How does a binder hold a surface made largely of loops and short helices, where prolines and other nonpolar side chains lie among acidic groups and exposed backbone? It has to cover the greasy patches without leaving polar atoms short of hydrogen bond partners. This site on mannose-6-phosphate isomerase from Thermoprotei poses that problem to a 93-residue minibinder. All structures and outcomes here come from computational prediction, not from an assay.

The target sequence is: MKFGNYADVPPQDVSALLPGTSGVTVQWLVSKADGSDKIALRRFVVKPHGVMPYHRHKYVEAVYIIKGTLKVTINGVTKVLKAGDFFYTGPYEPHSIENPSDEESVFICAISYEDDMSLQPVNA

The starting binder is: SKKMEKKKLFLKAKKKTKELIKKNGLKVEELPFLGNALQQMADNKGFSDKQILQMIDALIKSAEAIAKYYPKLGKELIKLYKETKKEFKKIIQ

The predicted pose of the binder on its target:
């Protein structure tokens, strides 16, 4: 059981996991430390023009956009999404995220725990 | 080989990170990002040395953010990751 607020969680620079990332932080809100063995819940902040380059991984992601605008590419298909929009990436589906605006964007992300949690860069 | 030296460096830093988290009264899983990042560098699935240096710099920045919440732990992690960067530079020299 866990209750909390994102303001109490240290934000972490995503470029430590995926080089080429700029202006992106993550906060792990719910994880295995809380007894959540199947999923984690994460909060991302993307600064104006922030980028997570094209990459893939075994774990799946379900994303809900809380604030702002995101340009999302999945399997070569690009959409511009805004607050209230959502997307899903299946196993190893390559994807990138960019904030095309002059304002901060925020999304939450639920991921599966898998036997391989590594990220692989994908060259466009 | 240099590849094996790099891998050993990051796995050592991951082990020390876990020890520092426990020493400060936290569960390792409470700060999962740090270990994940070091494992990512150790596995090195397509990163150049320049990119790895950028990843270490971002890890130092993450430790600085932790210091705002856990000052003693954050200070220890900053020291560890600055030393890790120094050792990495020696390997790639």
């Amino acid at each position: 059981m866990k209750f909390g607020n994102y303001a109490d969680v240290p934000p972490q620079d995503v470029s430590a996991l995926l080089p080429g990332t700029s202006g992106v932080t993550v906060q792990w809100l719910v994880s295995k430390a809380d007894g959540s063995d199947k999923i984690a819940l994460r909060r991302f902040v993307v600064k104006p023009h922030g980028v997570m380059p094209y990459h893939r991984h075994k774990y799946v992601e379900a994303v809900y956009i809380i604030k702002g605008t995101l340009k999302v590419t999945i399997n070569g298909v690009t959409k511009v999404l805004k607050a209230g929009d959502f997307f899903y990436t299946g196993p190893y589906e390559p994807h990138s995220i960019e904030n095309p605006s002059d304002e901060e964007s925020v999304f939450i992300c639920a991921i599966s725990y898998e036997d391989d949690m590594s990220l692989q860069p994908v060259n466009a | 080989s240099k590849k094996m030296e790099k891998k050993k460096l990051f796995l050592k830093a991951k082990k020390k990170t876990k020890e520092l988290i426990k020493k400060n009264g936290l569960k390792v899983e409470e700060l999962p990002f740090l270990g994940n990042a070091l494992q990512q560098m150790a596995d090195n699935k397509g990163f150049s040395d320049k990119q790895i240096l950028q990843m270490i710099d971002a890890l130092i920045k993450s430790a600085e953010a932790i210091a705002k919440y856990y000052p003693k732990l954050g200070k220890e992690l900053i020291k560890l990751y600055k030393e890790t960067k120094k050792e990495f530079k020696k390997i790639i020299q």

Each design makes substitutions in the reference, the best binder so far, and is compared with it.

What happens with Leu34→Asn and Ala58→Gly? Leu34, in a loop, grazes the target's Gln12, while Ala58, in helix 3, rests against target Asp13, Ser15 and Ala16. Predicted affinity is higher, and this design becomes the reference. Asn34 makes no lasting contact and Gly58 only brushes the target, but binder Gln54 now reaches target Pro19 and Gly20, and binder Ala65 meets target Pro11. Removing a methyl group may let the helix settle closer, though neither substitution is tested alone.

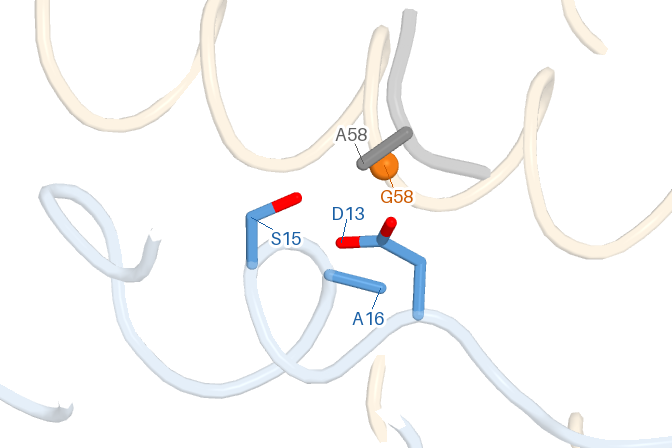
Ala58→Gly beside target Asp13, Ser15 and Ala16, with the old side chain gray, the new orange and target residues blue. Throughout, dashed lines are the polar contacts of just the one model drawn; the text counts only contacts that most of the models share.

How do Gln40→Lys, Met55→Leu and Tyr69→Phe fare together? Gln40, in helix 2, hydrogen bonds to the backbone of target Leu17 and Leu119. In helix 3, Met55 touches target Ala16 and Pro19, and Tyr69 covers target Asp8 through Pro11 while bonding to the backbone of Ala7. Predicted affinity is far lower. Leu55 gains target neighbors and Phe69 keeps the ring contacts, but the backbone bonds from positions 40 and 69 vanish, which is the likeliest cost.

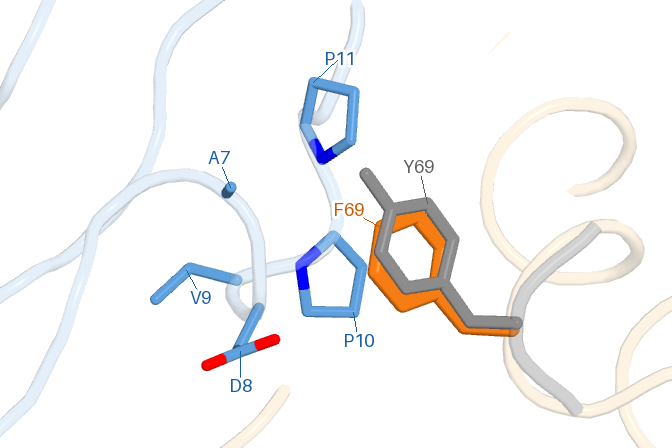
Tyr69→Phe beside target Ala7 through Pro11.

What about Phe47→Leu, Gln54→Met and Ser62→Thr? The loop residue Phe47 spans target Pro19 and Pro121. Along helix 3, Gln54 and Ser62 bond to the target backbone at Gly20 and Asp13, respectively. The combination is predicted to be tolerated, and the reference stays. Thr62 keeps a hydroxyl and its bond, Leu47 loses Pro19, and Met54 loses the Gly20 bond. New contacts from binder Pro32 and Asn34 may compensate.

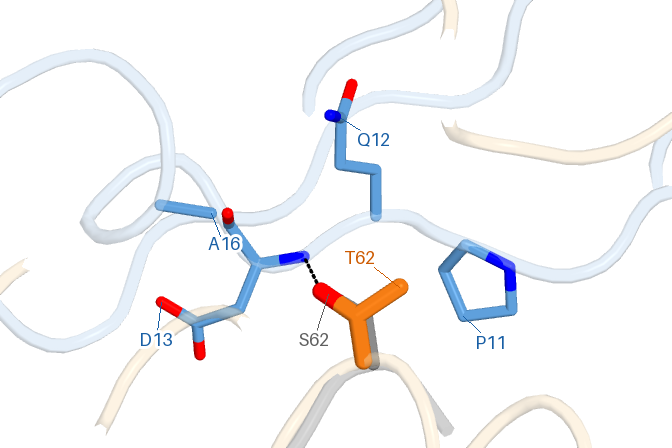
Ser62→Thr near target Gln12 and Asp13.

Suppose Phe47→Leu comes with Ser62→Asn and Tyr70→Phe, where the loop residue Tyr70 leans on target Pro10? Predicted affinity is lower. Asn62 retains the bond to target Asp13, but Phe70 only skims Pro10, and binder Leu47 and Gln54 both lose target Pro19. Thinner coverage of the prolines is a plausible cause.

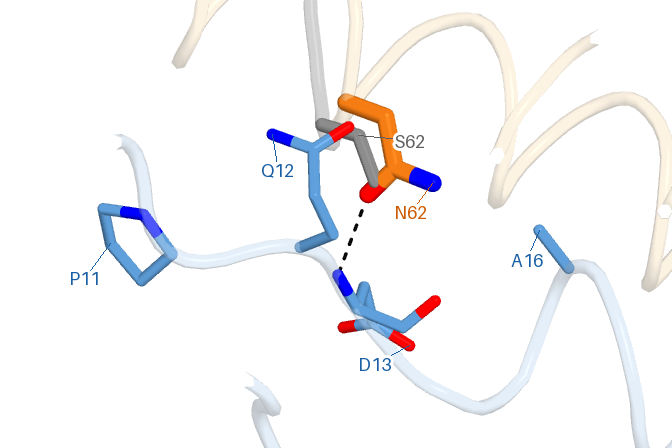
Ser62→Asn near target Gln12 and Asp13.

What follows from Glu29→Asn, Asn34→Thr and Ser62→Lys? Glu29, in a loop, touches target Ala33, Asn34 has no regular partner, and Ser62 sits against target Gln12 and Asp13. The set is predicted to be very damaging. Contacts at positions 29 and 34 are unchanged, while Lys62 trades the Asp13 backbone bond for one to Gln12. Farther along, binder Tyr69 loses its bond to target Ala7, suggesting that the long lysine displaces the helix.

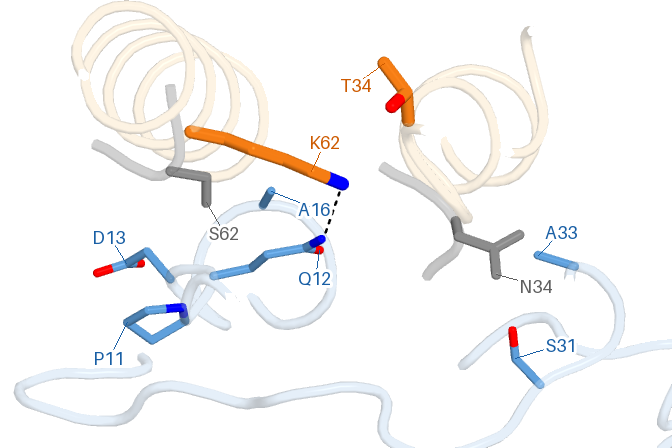
Ser62→Lys and Asn34→Thr with target Gln12, Asp13, Ser31 and Ala33.

How does the interface respond to Met41→Arg and Gln51→Met? Met41, in helix 2, lightly touches target Ala16, and Gln51, in helix 3, meets target Pro19. This pair lowers predicted affinity. Met51 keeps Pro19 and Arg41 grazes target Ala16 and Leu17, but binder Gln40 loses its Leu17 bond and binder Gln54 slips off Pro19. A charge beside this nonpolar patch may unsettle its neighbors.

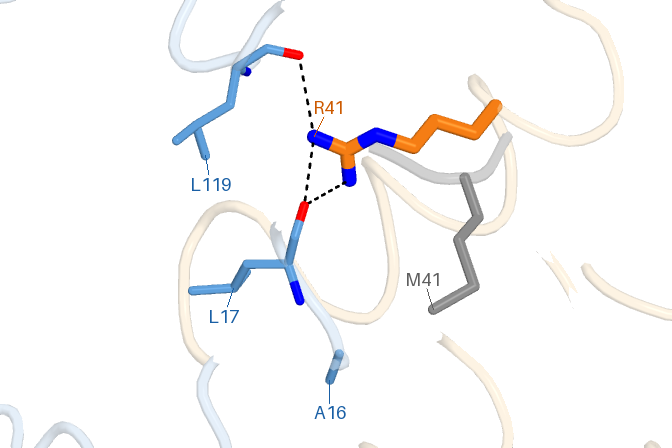
Met41→Arg near target Ala16, Leu17 and Leu119.

What of Glu29→Ile, Ala37→Glu and Phe47→Leu? Ala37, in helix 2, faces target Ala16, while Glu29 meets target Ala33 and Phe47 the target's Pro19 and Pro121. The design is predicted to be damaging. Ile29 keeps its contact and Glu37 adds a hydrogen bond to target Gln12, but binder Leu47 and Gln54 again lose Pro19. That loss, or a carboxylate against target Ala16 and Leu17, may outweigh the new bond.

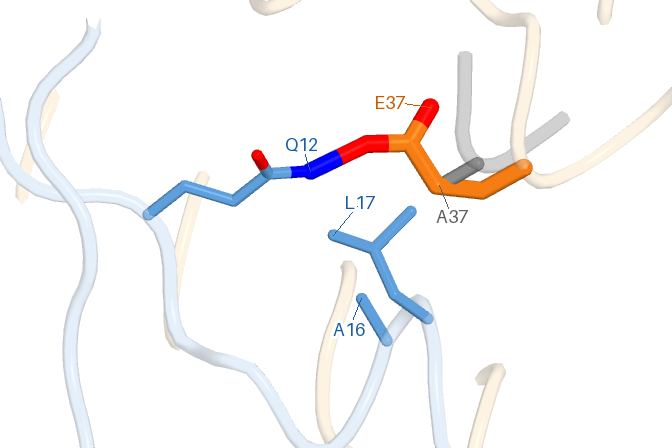
Ala37→Glu beside target Gln12, Ala16 and Leu17.

Where do Gln40→Ala, Gln51→Arg and Tyr69→Phe lead? Gln40 and Tyr69 both bond to the target backbone, and Gln51 lies on target Pro19. Predicted affinity is much lower. Arg51 still reaches Pro19, but Ala40 falls out of contact and Phe69 lacks the hydroxyl for target Ala7. Both designs that replace Gln40 and Tyr69 suffer heavily, which implicates their bonds without showing which matters more.

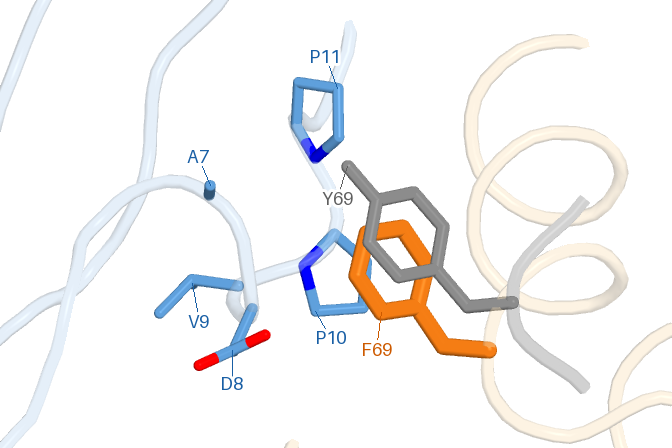
Tyr69→Phe with target Ala7, Asp8, Val9, Pro10 and Pro11.

What do Asn36→Asp, Gln54→Glu and Leu59→Gln do? Asn36, in helix 2, brushes target Leu17 and Met117, Gln54 engages target Pro19 and Gly20, and Leu59, in helix 3, touches target Ala16. They are predicted to be advantageous, and all three enter the reference. Glu54 preserves the glutamine's contacts, Asp36 has no stable partner, and Gln59 hardly reaches Ala16. The contacts do not explain the gain.

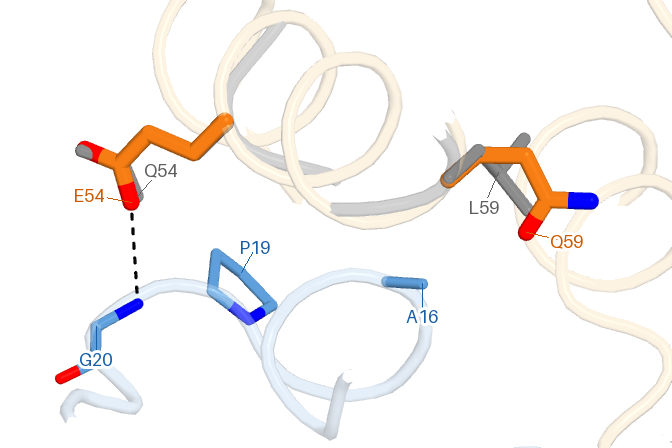
Gln54→Glu and Leu59→Gln beside target Ala16, Pro19 and Gly20.

How about Phe33→Gln, Gln51→Gly and Gly58→Asn? The loop residue Phe33 contacts target Gln12, Gln51 contacts target Pro19, and Gly58 lies just within reach of target Asp13, Ser15 and Ala16. Predicted affinity is far lower, and the binder cannot be placed reliably. Crowding at position 58, a lost aromatic ring or a helix loosened by Gly51 could each contribute.

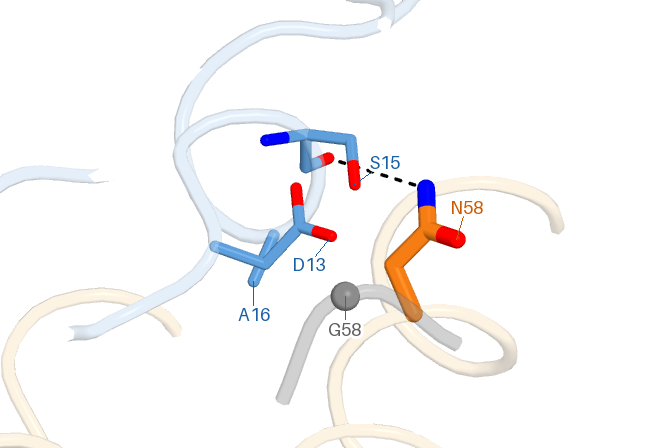
Gly58→Asn near target Asp13, Ser15 and Ala16.

What if Asp36→Asn and Glu54→Gln restore the amides alongside Ala65→Leu? Asp36 is unengaged, Glu54 meets target Pro19 and Gly20, and Ala65, in helix 3, touches target Pro11. Predicted affinity is higher, making this the reference. Asn36 bonds to target Gln12, Gln54 keeps the same partners, and Leu65 is joined at Pro11 by binder Phe33. The larger leucine may cover the proline better, although the amides could share the credit.

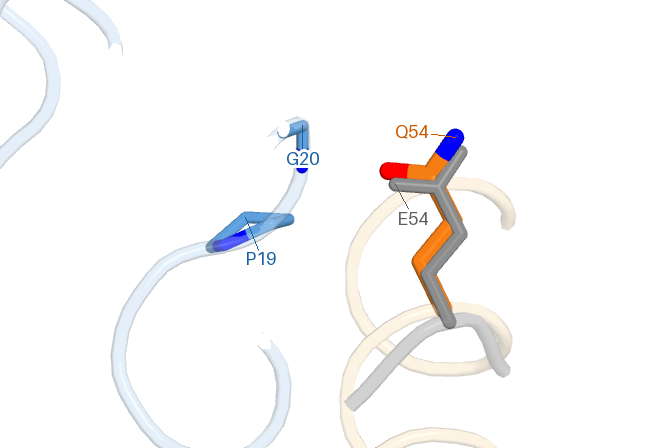
Glu54→Gln beside target Pro19 and Gly20.

What comes of Asn36→Gln, Leu65→Thr and Tyr69→Lys? The outgoing residues hold target Gln12, Pro11 and the stretch from Ala7 to Pro11, respectively. This design is predicted to be severely damaging. Gln36 moves to target Leu17 and Trp28, and Thr65 stays on Pro11. Lys69 bonds to the backbone of target Asp8 but gives up all of the tyrosine's contacts, so a hydrogen bond alone probably cannot replace the ring.

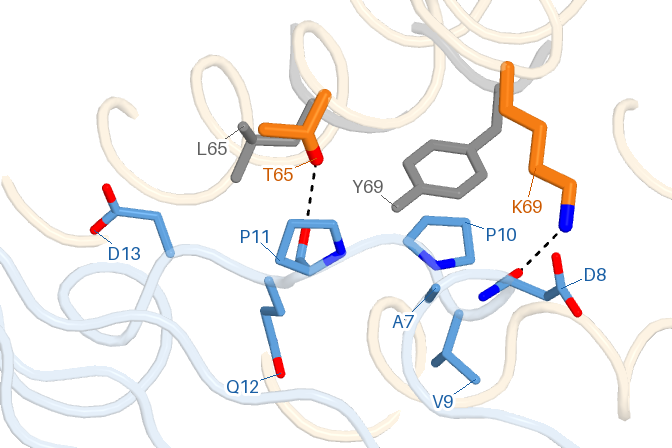
Tyr69→Lys and Leu65→Thr along target Ala7 through Asp13.

How does helix 3 take Met55→Tyr, Gly58→Glu and Lys61→Pro? Met55 lies against target Ala16, Leu17 and Pro19, Gly58 skims the adjoining surface, and Lys61 touches target Asp13. Predicted affinity is much lower, with no dependable placement of the binder. Proline may break the helix, and the bulkier residues may not fit. Both designs that enlarge Gly58 end this way, though always with other substitutions present.

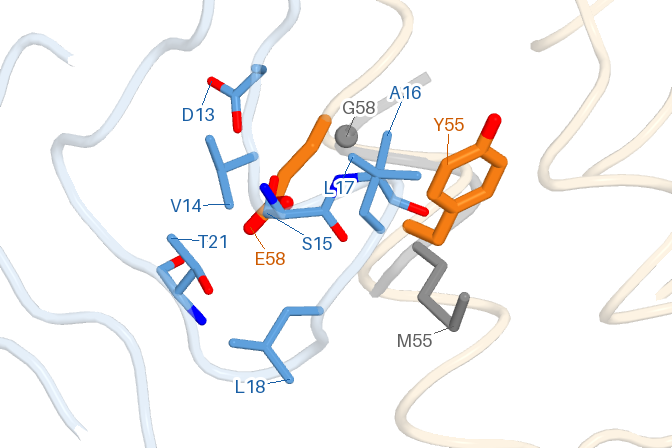
Met55→Tyr and Gly58→Glu, laid onto the earlier design's pose, near target Asp13 through Leu18 and Thr21.

And Asn36→Tyr with Met55→Leu? Asn36 bonds to target Gln12, and Met55 covers the patch around target Leu17. The pair is predicted to be damaging. Tyr36 bonds instead to the backbone of target Met117, and Leu55 adds target Leu18, yet binder Gln40 and Phe47 no longer nestle against target Leu119. The local gains may come at the expense of the wider fit.

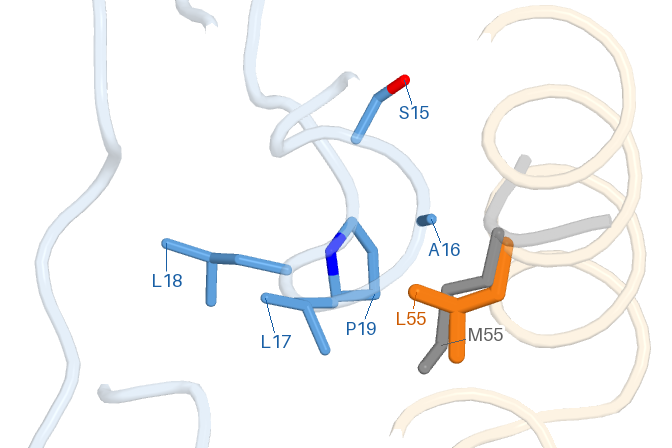
Met55→Leu beside target Ser15 through Pro19.

What is the effect of Phe33→Val, Asn36→Gln and Gln59→Leu? Phe33 now contacts target Pro10, Pro11, Gln12 and Trp28, Asn36 bonds to that Gln12, and Gln59 grazes target Ala16. Predicted affinity is about the same, so the reference stands. Val33 meets target Gln12 and Leu17, Gln36 bonds to the backbone of target Met117, and Leu59 rests on Ala16. New bonds from binder Lys27 and Glu29 to target Ala33 and Ser31 may help offset the missing ring.

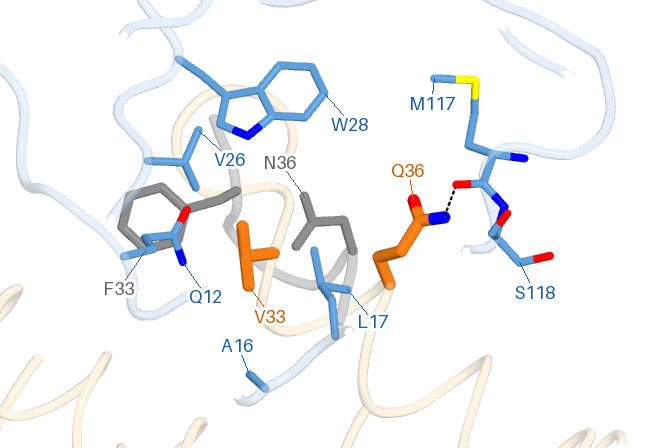
Phe33→Val and Asn36→Gln with target Gln12, Leu17, Trp28 and Met117.

How do Gln54→Leu and Gln59→Trp compare? Gln54 touches target Pro19 and bonds to the backbone of Gly20, while Gln59 lies at the edge of target Ala16. Predicted affinity is far lower. Trp59 gains a backbone bond to Ala16, but Leu54 loses the glutamine's interactions, and binder Leu31 and Phe33 shed contacts along target Pro10 to Gln12. Since an earlier design tolerates losing the Gly20 bond, the loss of Pro19 or the tryptophan's bulk seems the likelier cause.

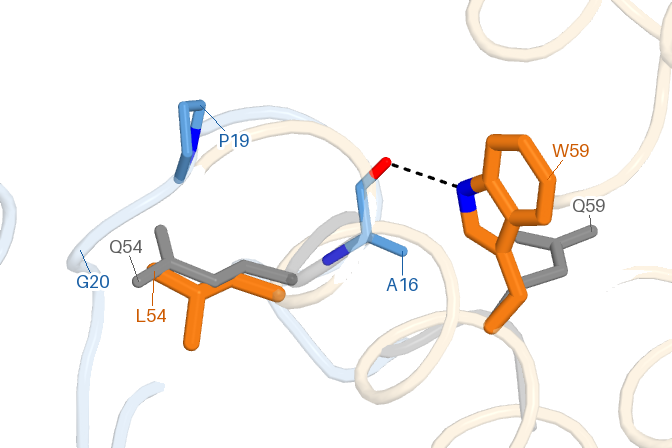
Gln54→Leu and Gln59→Trp near target Ala16, Pro19 and Gly20.

The best design overall is the one that introduces Leu65. It differs from the start by Leu34→Asn, Ala58→Gly, Leu59→Gln and Ala65→Leu, its predicted affinity is far higher, and its interface is modelled with confidence.

Its sequence is: SKKMEKKKLFLKAKKKTKELIKKNGLKVEELPFNGNALQQMADNKGFSDKQILQMIDGQIKSAELIAKYYPKLGKELIKLYKETKKEFKKIIQ

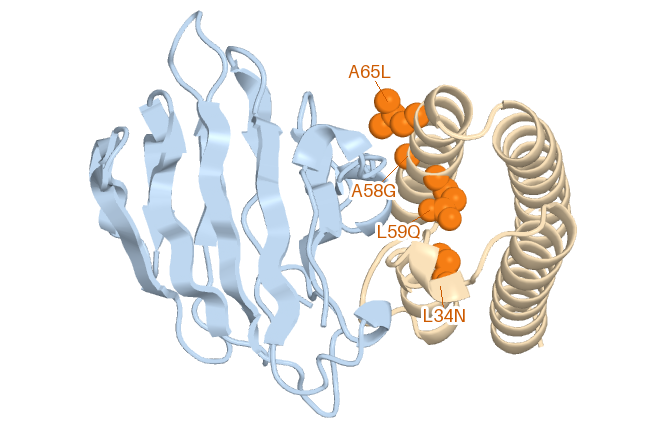
The final complex, with the target pale blue, the binder pale orange and side chains that differ from the start as orange spheres.

Against this target, the predictions favor a binder that bonds to exposed backbone while covering the nonpolar residues beside it. Binder Gln40 offers an amide to target Leu17 and Leu119, and binder Tyr69 offers a hydroxyl to target Ala7 and a ring to Asp8 through Pro11. Binder position 62 suits a small hydroxyl, serine or threonine, for the backbone of target Asp13. Binder Phe47, Gln54 and Met55 surround target Pro19, while binder Phe33 and Leu65 cover target Pro11, though valine at 33 is tolerated in one combination. Small residues are favored at binder positions 37 and 58, facing target Ala16.

Because the substitutions come in groups, the cautions are inferences. The predictions disfavor removing the backbone bonds of binder Gln40 and Tyr69 together, adding bulk at 58, placing lysine at 62 or tryptophan at 59, putting charge at 37 or 41, and introducing proline into helix 3. A new contact appears to help little when it displaces those already holding the interface.